# Side-chain recognition between a minibinder and a YlxR domain-containing protein

The target is a bacterial YlxR domain-containing protein.

Target sequence: MAEKHVPIRSCVVCRTRRPKHELVRIVRRPDGRVELDPEQKKPGRGAYLCPRPACWNLKKAFPRLQRALRTELDAEARAALAAWADRVQQRVAERSDA

Starting minibinder sequence: GPYLDPDSEATYLVDGSMERADKIYGEGKKITKKQAKKVFDSVVKDIKKENPNYEFDEKEFFDDFVEYLKEDGLLQ

Backbone model:
């Protein structure tokens, strides 16, 4: 069977290249809103983070997301990203306790 | 070759430039803005060859590359 090209993206924090589906997508929609897009179906400019706690250091991630998405993150976007970061941290803790 | 769209631009133009700089000048080595421009231009040349009808703002992506170098302490 012929080789199949898998879309590759890089994490804005660690810069590791991975298959797109292994990363969490954040999108700036055509109307300018920035949202999490874990199903990777929303239209717009994308930026990506690994699903690992180290890549959800928001002090580092916020400026890199703003650069990649060409926009400031408003309070709603920052809150959504913080909530997702908390879930990433919690999943690691629960994995150890399960 | 790399397919370019608004979703992949940072991967290929910015992180690709960081990677090429490491290959040319050595991982962790500081480079000048002139050296950064040479690296970036070579990446853009390859990308345009594979994406002849795709337009993008070269200055914006070069500025991003320079900012990444500054953040990592790699710009002289």
């Amino acid at each position: 069977m012929a080789e199949k090209h898998v879309p590759i993206r890089s994490c804005v924090v660690c810069r590791t290249r991975r298959p797109k589906h292994e990363l969490v997508r954040i999108v700036r929609r055509p109307d300018g809103r920035v949202e999490l897009d874990p199903e990777q179906k929303k239209p717009g400019r994308g930026a990506y983070l690994c699903p690992r706690p180290a890549c959800w250091n928001l002090k580092k991630a916020f400026p890199r997301l703003q650069r990649a998405l060409r926009t400031e993150l408003d309070a709603e976007a920052r809150a959504a990203l913080a909530a997702w970061a908390d879930r990433v941290q919690q999943r690691v803790a629960e994995r150890s306790d399960a | 070759g790399p397919y370019l769209d608004p979703d992949s631009e940072a991967t290929y133009l910015v992180d690709g430039s960081m990677e090429r700089a490491d290959k040319i000048y050595g991982e962790g080595k500081k480079i000048t803005k002139k050296q950064a421009k040479k690296v970036f231009d070579s990446v853009v040349k390859d990308i345009k060859k594979e994406n002849p009808n795709y337009e993008f703002d070269e200055k914006e992506f070069f500025d991003d590359f320079v900012e990444y170098l500054k953040e990592d302490g790699l710009l002289q």

All structures and binding effects described here are computed predictions, not measurements.

## 1. P6L+Y12I

The P6L+Y12I mutant loses predicted affinity relative to the starting design, which remains the parent sequence. In the parent, loop residue P6 rests against target R45, while Y12 in helix 1 only grazes target I8 and R17. The mutant cannot be placed reliably on the target, and the effects of losing the rigid proline and the aromatic ring cannot be separated.

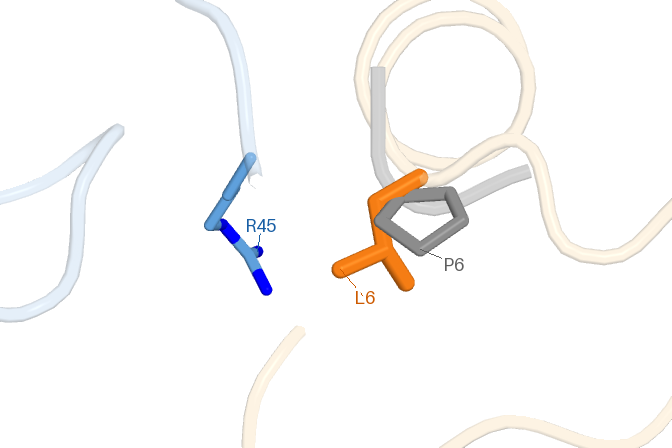
P6L beside target R45, with the old side chain in gray, the new one in orange and the target residue in blue. The close-ups each come from a single predicted structure, whose polar contacts are dashed; some don't hold up in repeat predictions, and the text doesn't count them.

## 2. D15N

When D15N is put into the binder, predicted affinity falls. D15, in helix 1, hydrogen-bonds to target S10 and lies against target S10 and R15. Asparagine keeps the shape but removes a negative charge beside an arginine. That may be the cost in this sequence background, although the mutant gives no dependable model in which to check it.

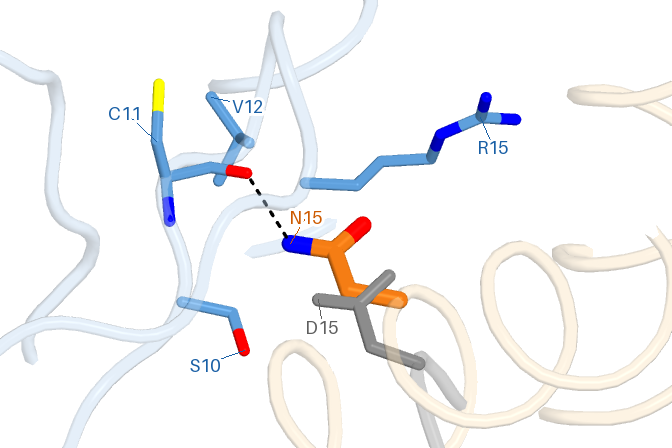
D15N with target S10, C11, V12 and R15.

## 3. D7P+F61D

In summary, D7P+F61D is a predicted setback. Binder loop residue D7 forms salt bridges with target R9 and R25 and hydrogen bonds with target Y48 and the G46 backbone, while its own backbone bonds to R9. Proline has neither a carboxylate nor an amide hydrogen. In helix 3, F61D removes a ring that leans on target R70. Either loss could matter, and the mutant's binding mode is uncertain.

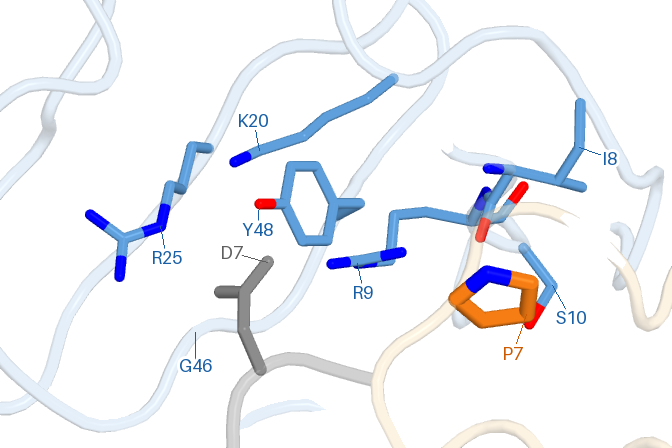
D7P, overlaid on the parent's pose, among target residues including R9, R25, G46 and Y48.

## 4. D7L+E9D

As far as predicted binding goes, D7L+E9D is detrimental. Leucine cannot reproduce the salt bridges from binder D7 to target R9 and R25. E9D keeps its charge but shortens the helix 1 side chain that pairs with target R45. No trustworthy complex emerges, so poorer charge pairing is an inference from the parent alone.

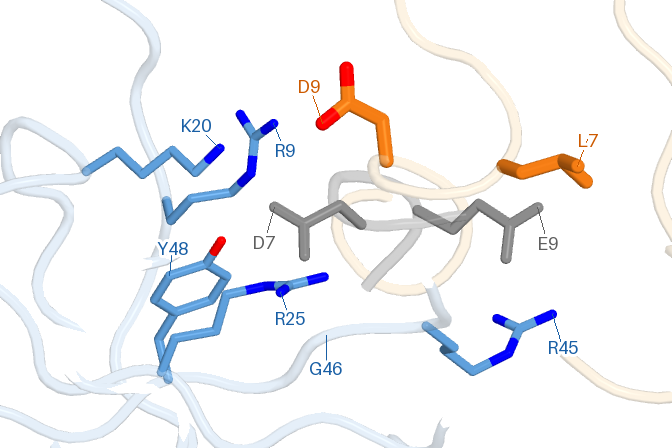
D7L+E9D, overlaid on the parent's pose, near target R9, R25, R45 and Y48.

## 5. D15N+Y68M

For the binder in complex with the target, D15N+Y68M is computed to reduce affinity. Besides neutralizing the aspartate near target S10 and R15, it exchanges the helix 3 tyrosine lying against target R67 for a flexible methionine. The new contacts are unresolved. Since D15N alone is already unfavorable in this parent, little can be concluded about Y68M.

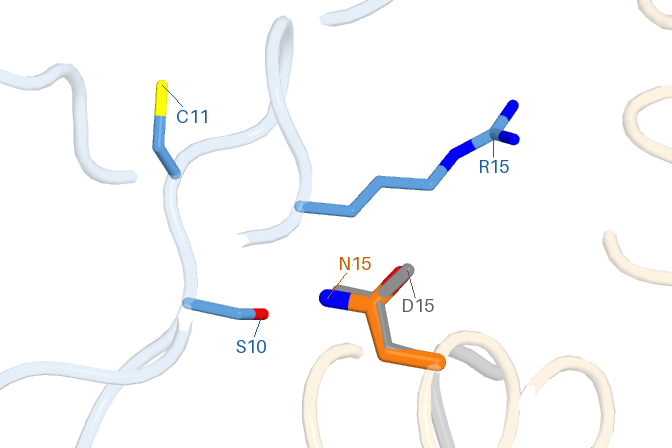
D15N, overlaid on the parent's pose, with target S10, C11 and R15.

## 6. D15N+F61L+Y68F

The D15N+F61L+Y68F mutant shows a loss of predicted affinity. Both helix 3 replacements are conservative: leucine keeps a hydrophobic group where F61 meets target R70, and phenylalanine keeps the ring where Y68 meets target R67. Together they fail to compensate for D15N, and the modelled arrangement is too uncertain to show why.

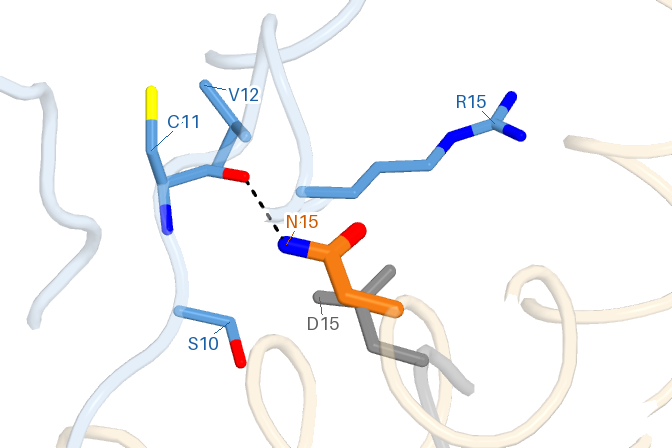
D15N in the triple mutant, with target S10, C11, V12 and R15.

## 7. P6E+E67F

When P6E+E67F enters the binder, predicted affinity rises, and this mutant becomes the parent sequence. In the loop, E6 keeps proline's contact with target R45 and also reaches target G44. In helix 3, E67 hardly meets target R67, whereas F67 packs against it. Target R67 also changes its salt-bridge partner from binder E71 to binder D64.

An aromatic ring suits both the flat guanidinium group and the aliphatic stem of arginine. F67 is thus a plausible contributor, but neither replacement is tested alone.

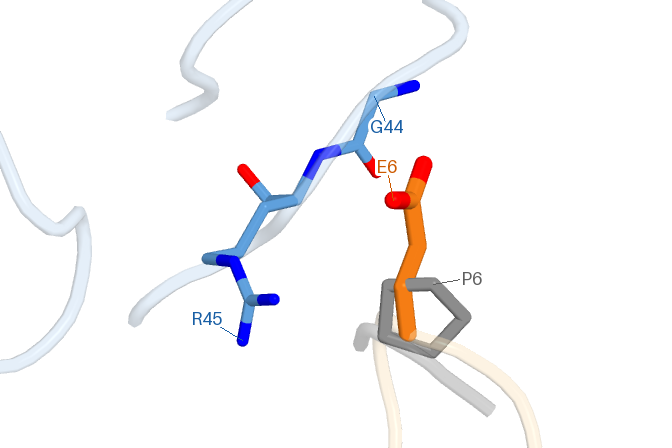
P6E with target G44 and R45.

## 8. T11D+Y68M

The verdict on T11D+Y68M is a large predicted setback. In the new parent, T11 of helix 1 fits against target I8 and R9 and hydrogen-bonds to the backbone of target S10, while binder Y68 touches target R15. The mutant has no well-defined placement. The result suggests that adding negative charge is not enough, even against a surface rich in arginine.

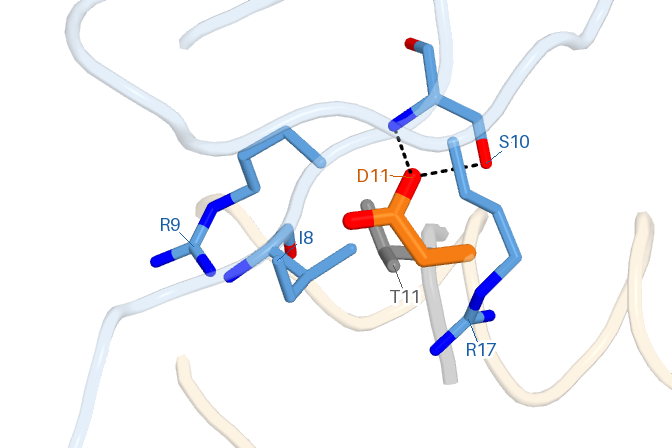
T11D with target I8, R9, S10 and R17.

## 9. D63N+E71G

For predicted binding, D63N+E71G is about neutral, and the parent sequence is retained. Both sites lie in helix 3. The backbone hydrogen bond from binder D63 to target R67 fades to a marginal contact, and glycine gives up the salt bridge from binder E71 to target R64. Binder D7 also loses its backbone bond to target R9. These interactions appear dispensable here, a reminder that a polar contact may barely repay the cost of displacing water.

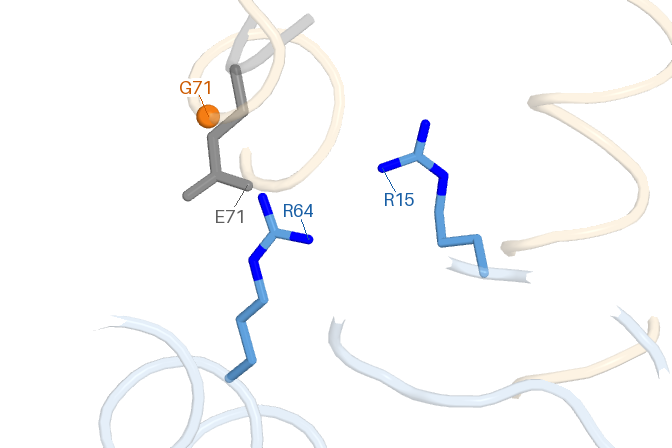
E71G with target R15 and R64.

## 10. E6P+D15N+D63W

In the modelled complex, E6P+D15N+D63W enhances affinity, and all three replacements pass into the parent sequence. The restored P6 touches target R45 but not G44. N15 trades the aspartate's hydrogen bond to target S10 for one to the backbone of target R15, and packs against both residues. W63 only brushes target R67. Elsewhere, binder Y12 gains a hydrogen bond to the target I8 backbone, while binder E60 and Y68 lose packing against target R70 and R15, respectively.

D15N, unfavorable in the starting design, is therefore compatible with a gain here. Its amide can donate a hydrogen bond to a backbone carbonyl, which may help in this background, or the accompanying replacements may outweigh its cost.

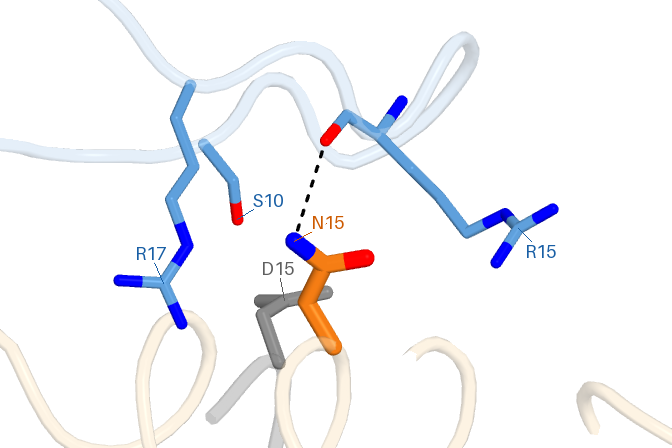
D15N with target S10, R15 and R17.

## 11. T11D+M18Y+F61L

The T11D+M18Y+F61L mutant suffers a large loss of predicted affinity. D11 preserves threonine's hydrogen bonds to target S10 but no longer packs against it. In helix 1, Y18 lies on target R15 as methionine does, while in helix 3 L61 nearly loses touch with target R70. The bonds from binder Y12 and N15 to the target backbone also disappear. A poorer fit along both helices is a reasonable reading, with no single replacement identified as the cause.

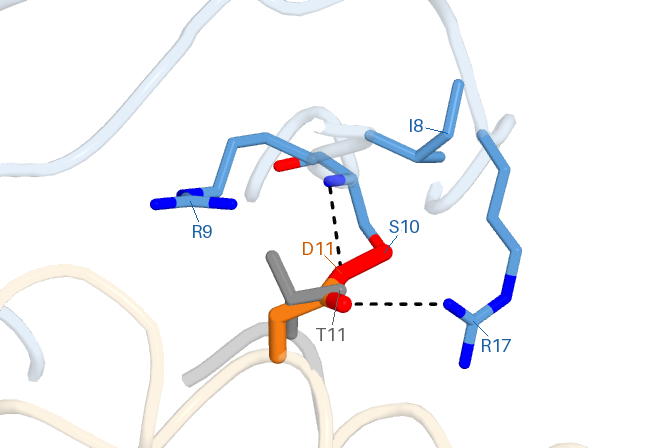
T11D in the triple mutant, with target I8, R9, S10 and R17.

## 12. T11N+F61L

When T11N+F61L is introduced, predicted affinity falls sharply, and no reliable bound structure results. Asparagine is polar but lacks the branched shape with which binder T11 sits against target R9 and S10. Leucine again removes the ring beside target R70. Neither replacement alters charge, which points toward shape or hydrogen-bond geometry.

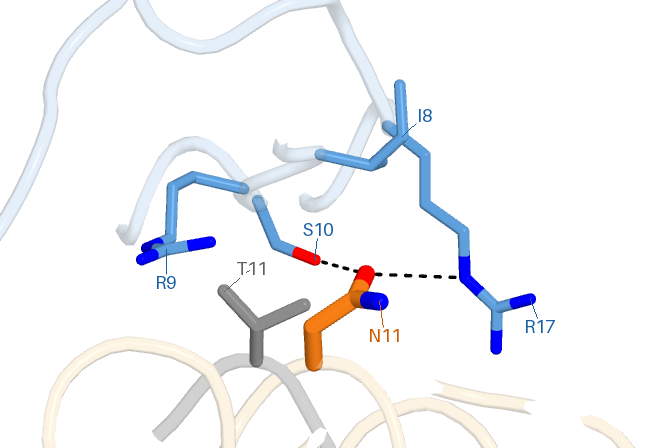
T11N with target I8, R9, S10 and R17.

## 13. S8E+Y68F+D72G

Taken together, S8E+Y68F+D72G is a major predicted setback. In the parent, S8 of helix 1 contacts target R9. In helix 3, Y68 lies against target R64 and D72 forms salt bridges with target K60 and R64. Glycine removes that acid and may loosen the helix, while glutamate may crowd the serine's site and phenylalanine lacks tyrosine's hydroxyl. Without a credible model of the mutant complex, these explanations remain open.

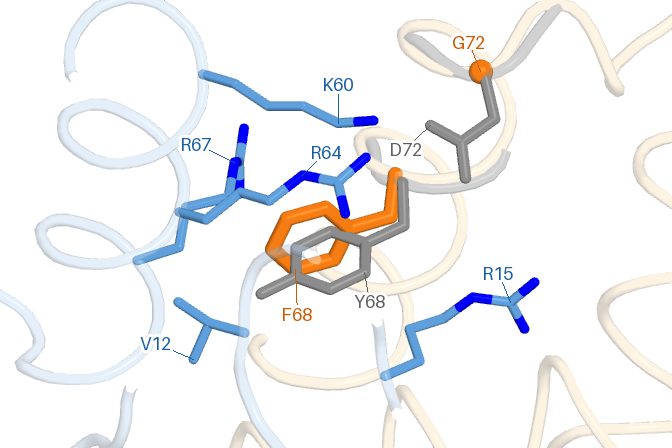
Y68F+D72G, overlaid on the parent's pose, with target V12, R15, K60, R64 and R67.

## 14. T11L+E19W

Where binding is concerned, T11L+E19W is predicted to be detrimental. L11 packs against target S10, V12 and R15 but forfeits threonine's hydrogen bonds. Further along helix 1, W19 abandons the salt bridge to target R17 and finds no lasting partner.

The binder shifts. It picks up contacts, including a hydrogen bond from its N15 to target R15, but its D7 loses the salt bridge to target R25 and hydrogen bonds to target R9 and G46. The new packing apparently cannot repay these polar losses.

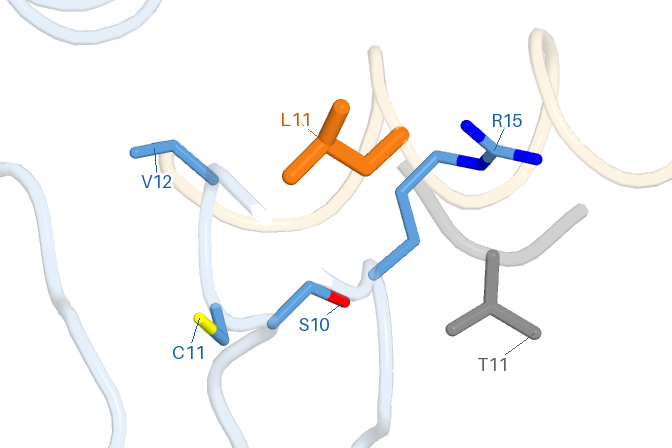
T11L, with the parent binder overlaid on the new pose, near target S10, C11, V12 and R15.

## 15. D64E

For the bound minibinder, D64E is computed to reduce affinity greatly. D64, in helix 3, forms salt bridges with both target R67 and R70. Glutamate still touches R67 but pairs only with R70. Although binder W63 and F67 gain contacts nearby, the distant P6 leaves target R45, and binder Y12 and N15 lose their bonds to the target backbone. Because this replacement stands alone and conserves charge, it implicates side-chain length: an extra methylene seems to disturb the seating of the whole binder.

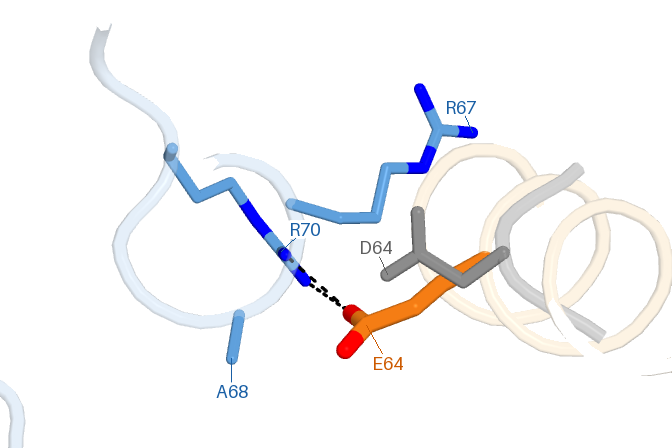
D64E with target R67, A68 and R70.

## 16. T11S+F61L

The T11S+F61L mutant shows a steep drop in predicted affinity, and its position on the target is uncertain. Serine retains the hydroxyl of binder T11 but lacks the methyl group that may help it fit against target R9 and S10. However, every mutant containing F61L fares poorly, so losing the ring at target R70 is an equally plausible cause.

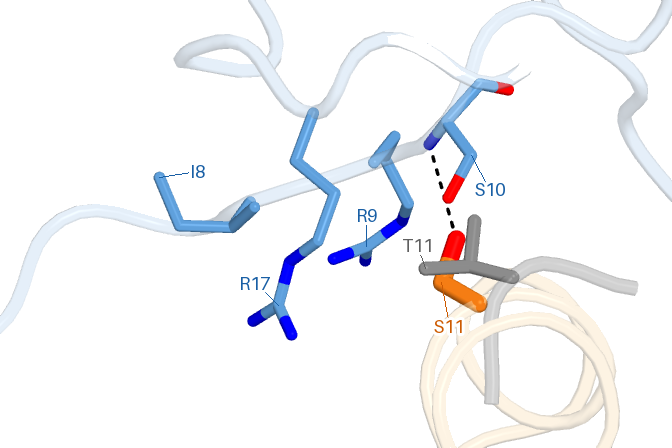
T11S with target I8, R9, S10 and R17.

## 17. A10W

When A10W is put into the binder, predicted affinity rises greatly, and the replacement is kept. A10, in helix 1, scarcely reaches target A68. Tryptophan spreads across target S10, C11, V12 and A68, a patch of small, uncharged residues among the arginines. Covering it with a broad indole ring is the likely source of the gain.

Hydrogen bonds also form from binder N15 to target R15, from the binder W63 backbone to target R67, and from binder Y68 to the target R64 backbone. In exchange, binder T11 loses its bond to the side chain of target S10, binder D64 its packing against target R67, and binder E71 its salt bridge with target R64.

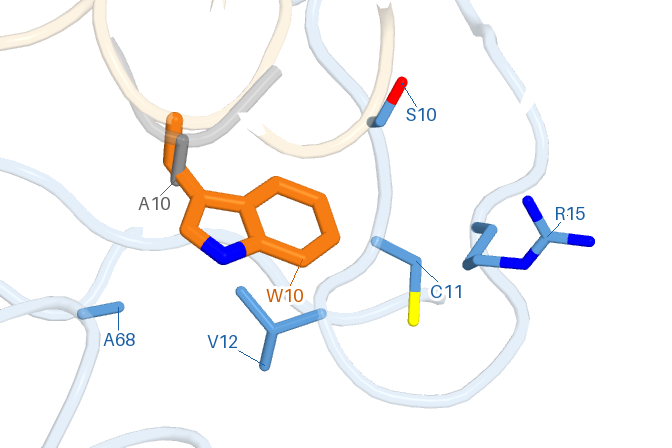
A10W with target S10, C11, V12, R15 and A68.

## What the target asks of a binder

The best design is mutant 17, which carries A10W+D15N+D63W+E67F relative to the start. It is predicted to bind far better than the starting design, and its interface is modelled with confidence.

Final sequence: GPYLDPDSEWTYLVNGSMERADKIYGEGKKITKKQAKKVFDSVVKDIKKENPNYEFDEKEFFWDFVFYLKEDGLLQ

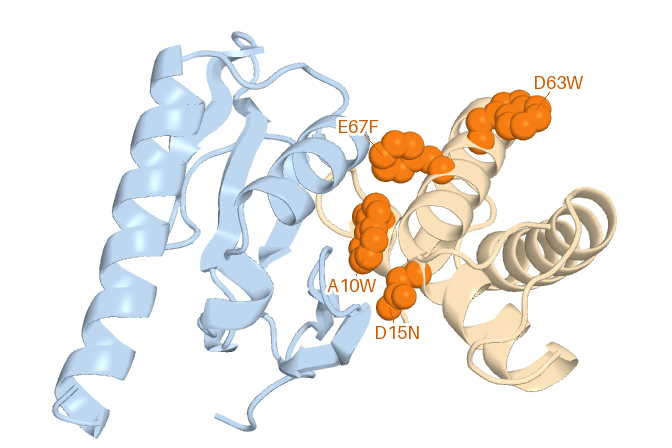
The final complex, with the target in pale blue, the binder in pale orange and side chains that differ from the start as orange spheres.

The predictions favor precisely placed acids facing the target's arginines. Binder D7 pairs with target R9 and R25, and binder D64 with target R67 and R70, where the short aspartate is strongly preferred to glutamate. Binder E9, E19, D22, E60 and D72 extend this charge complementarity.

They also favor aromatic packing. The clearest case is tryptophan at binder position 10, covering the patch around target V12 and A68. Binder F61, F67 and Y68 lie against target R70, R67 and R64, although their support comes only from combined replacements. The same caution applies to keeping T11, whose compact, polar side chain fits beside target S10. The value of asparagine at binder position 15 may depend on its background, while positions 63 and 71 appear tolerant.

The modelled results argue against lengthening binder D64, and against combinations that strip the acid from binder positions 7, 19 or 72, replace T11 or remove the F61 ring. For this strongly basic surface, they favor a binder that matches shape as carefully as charge.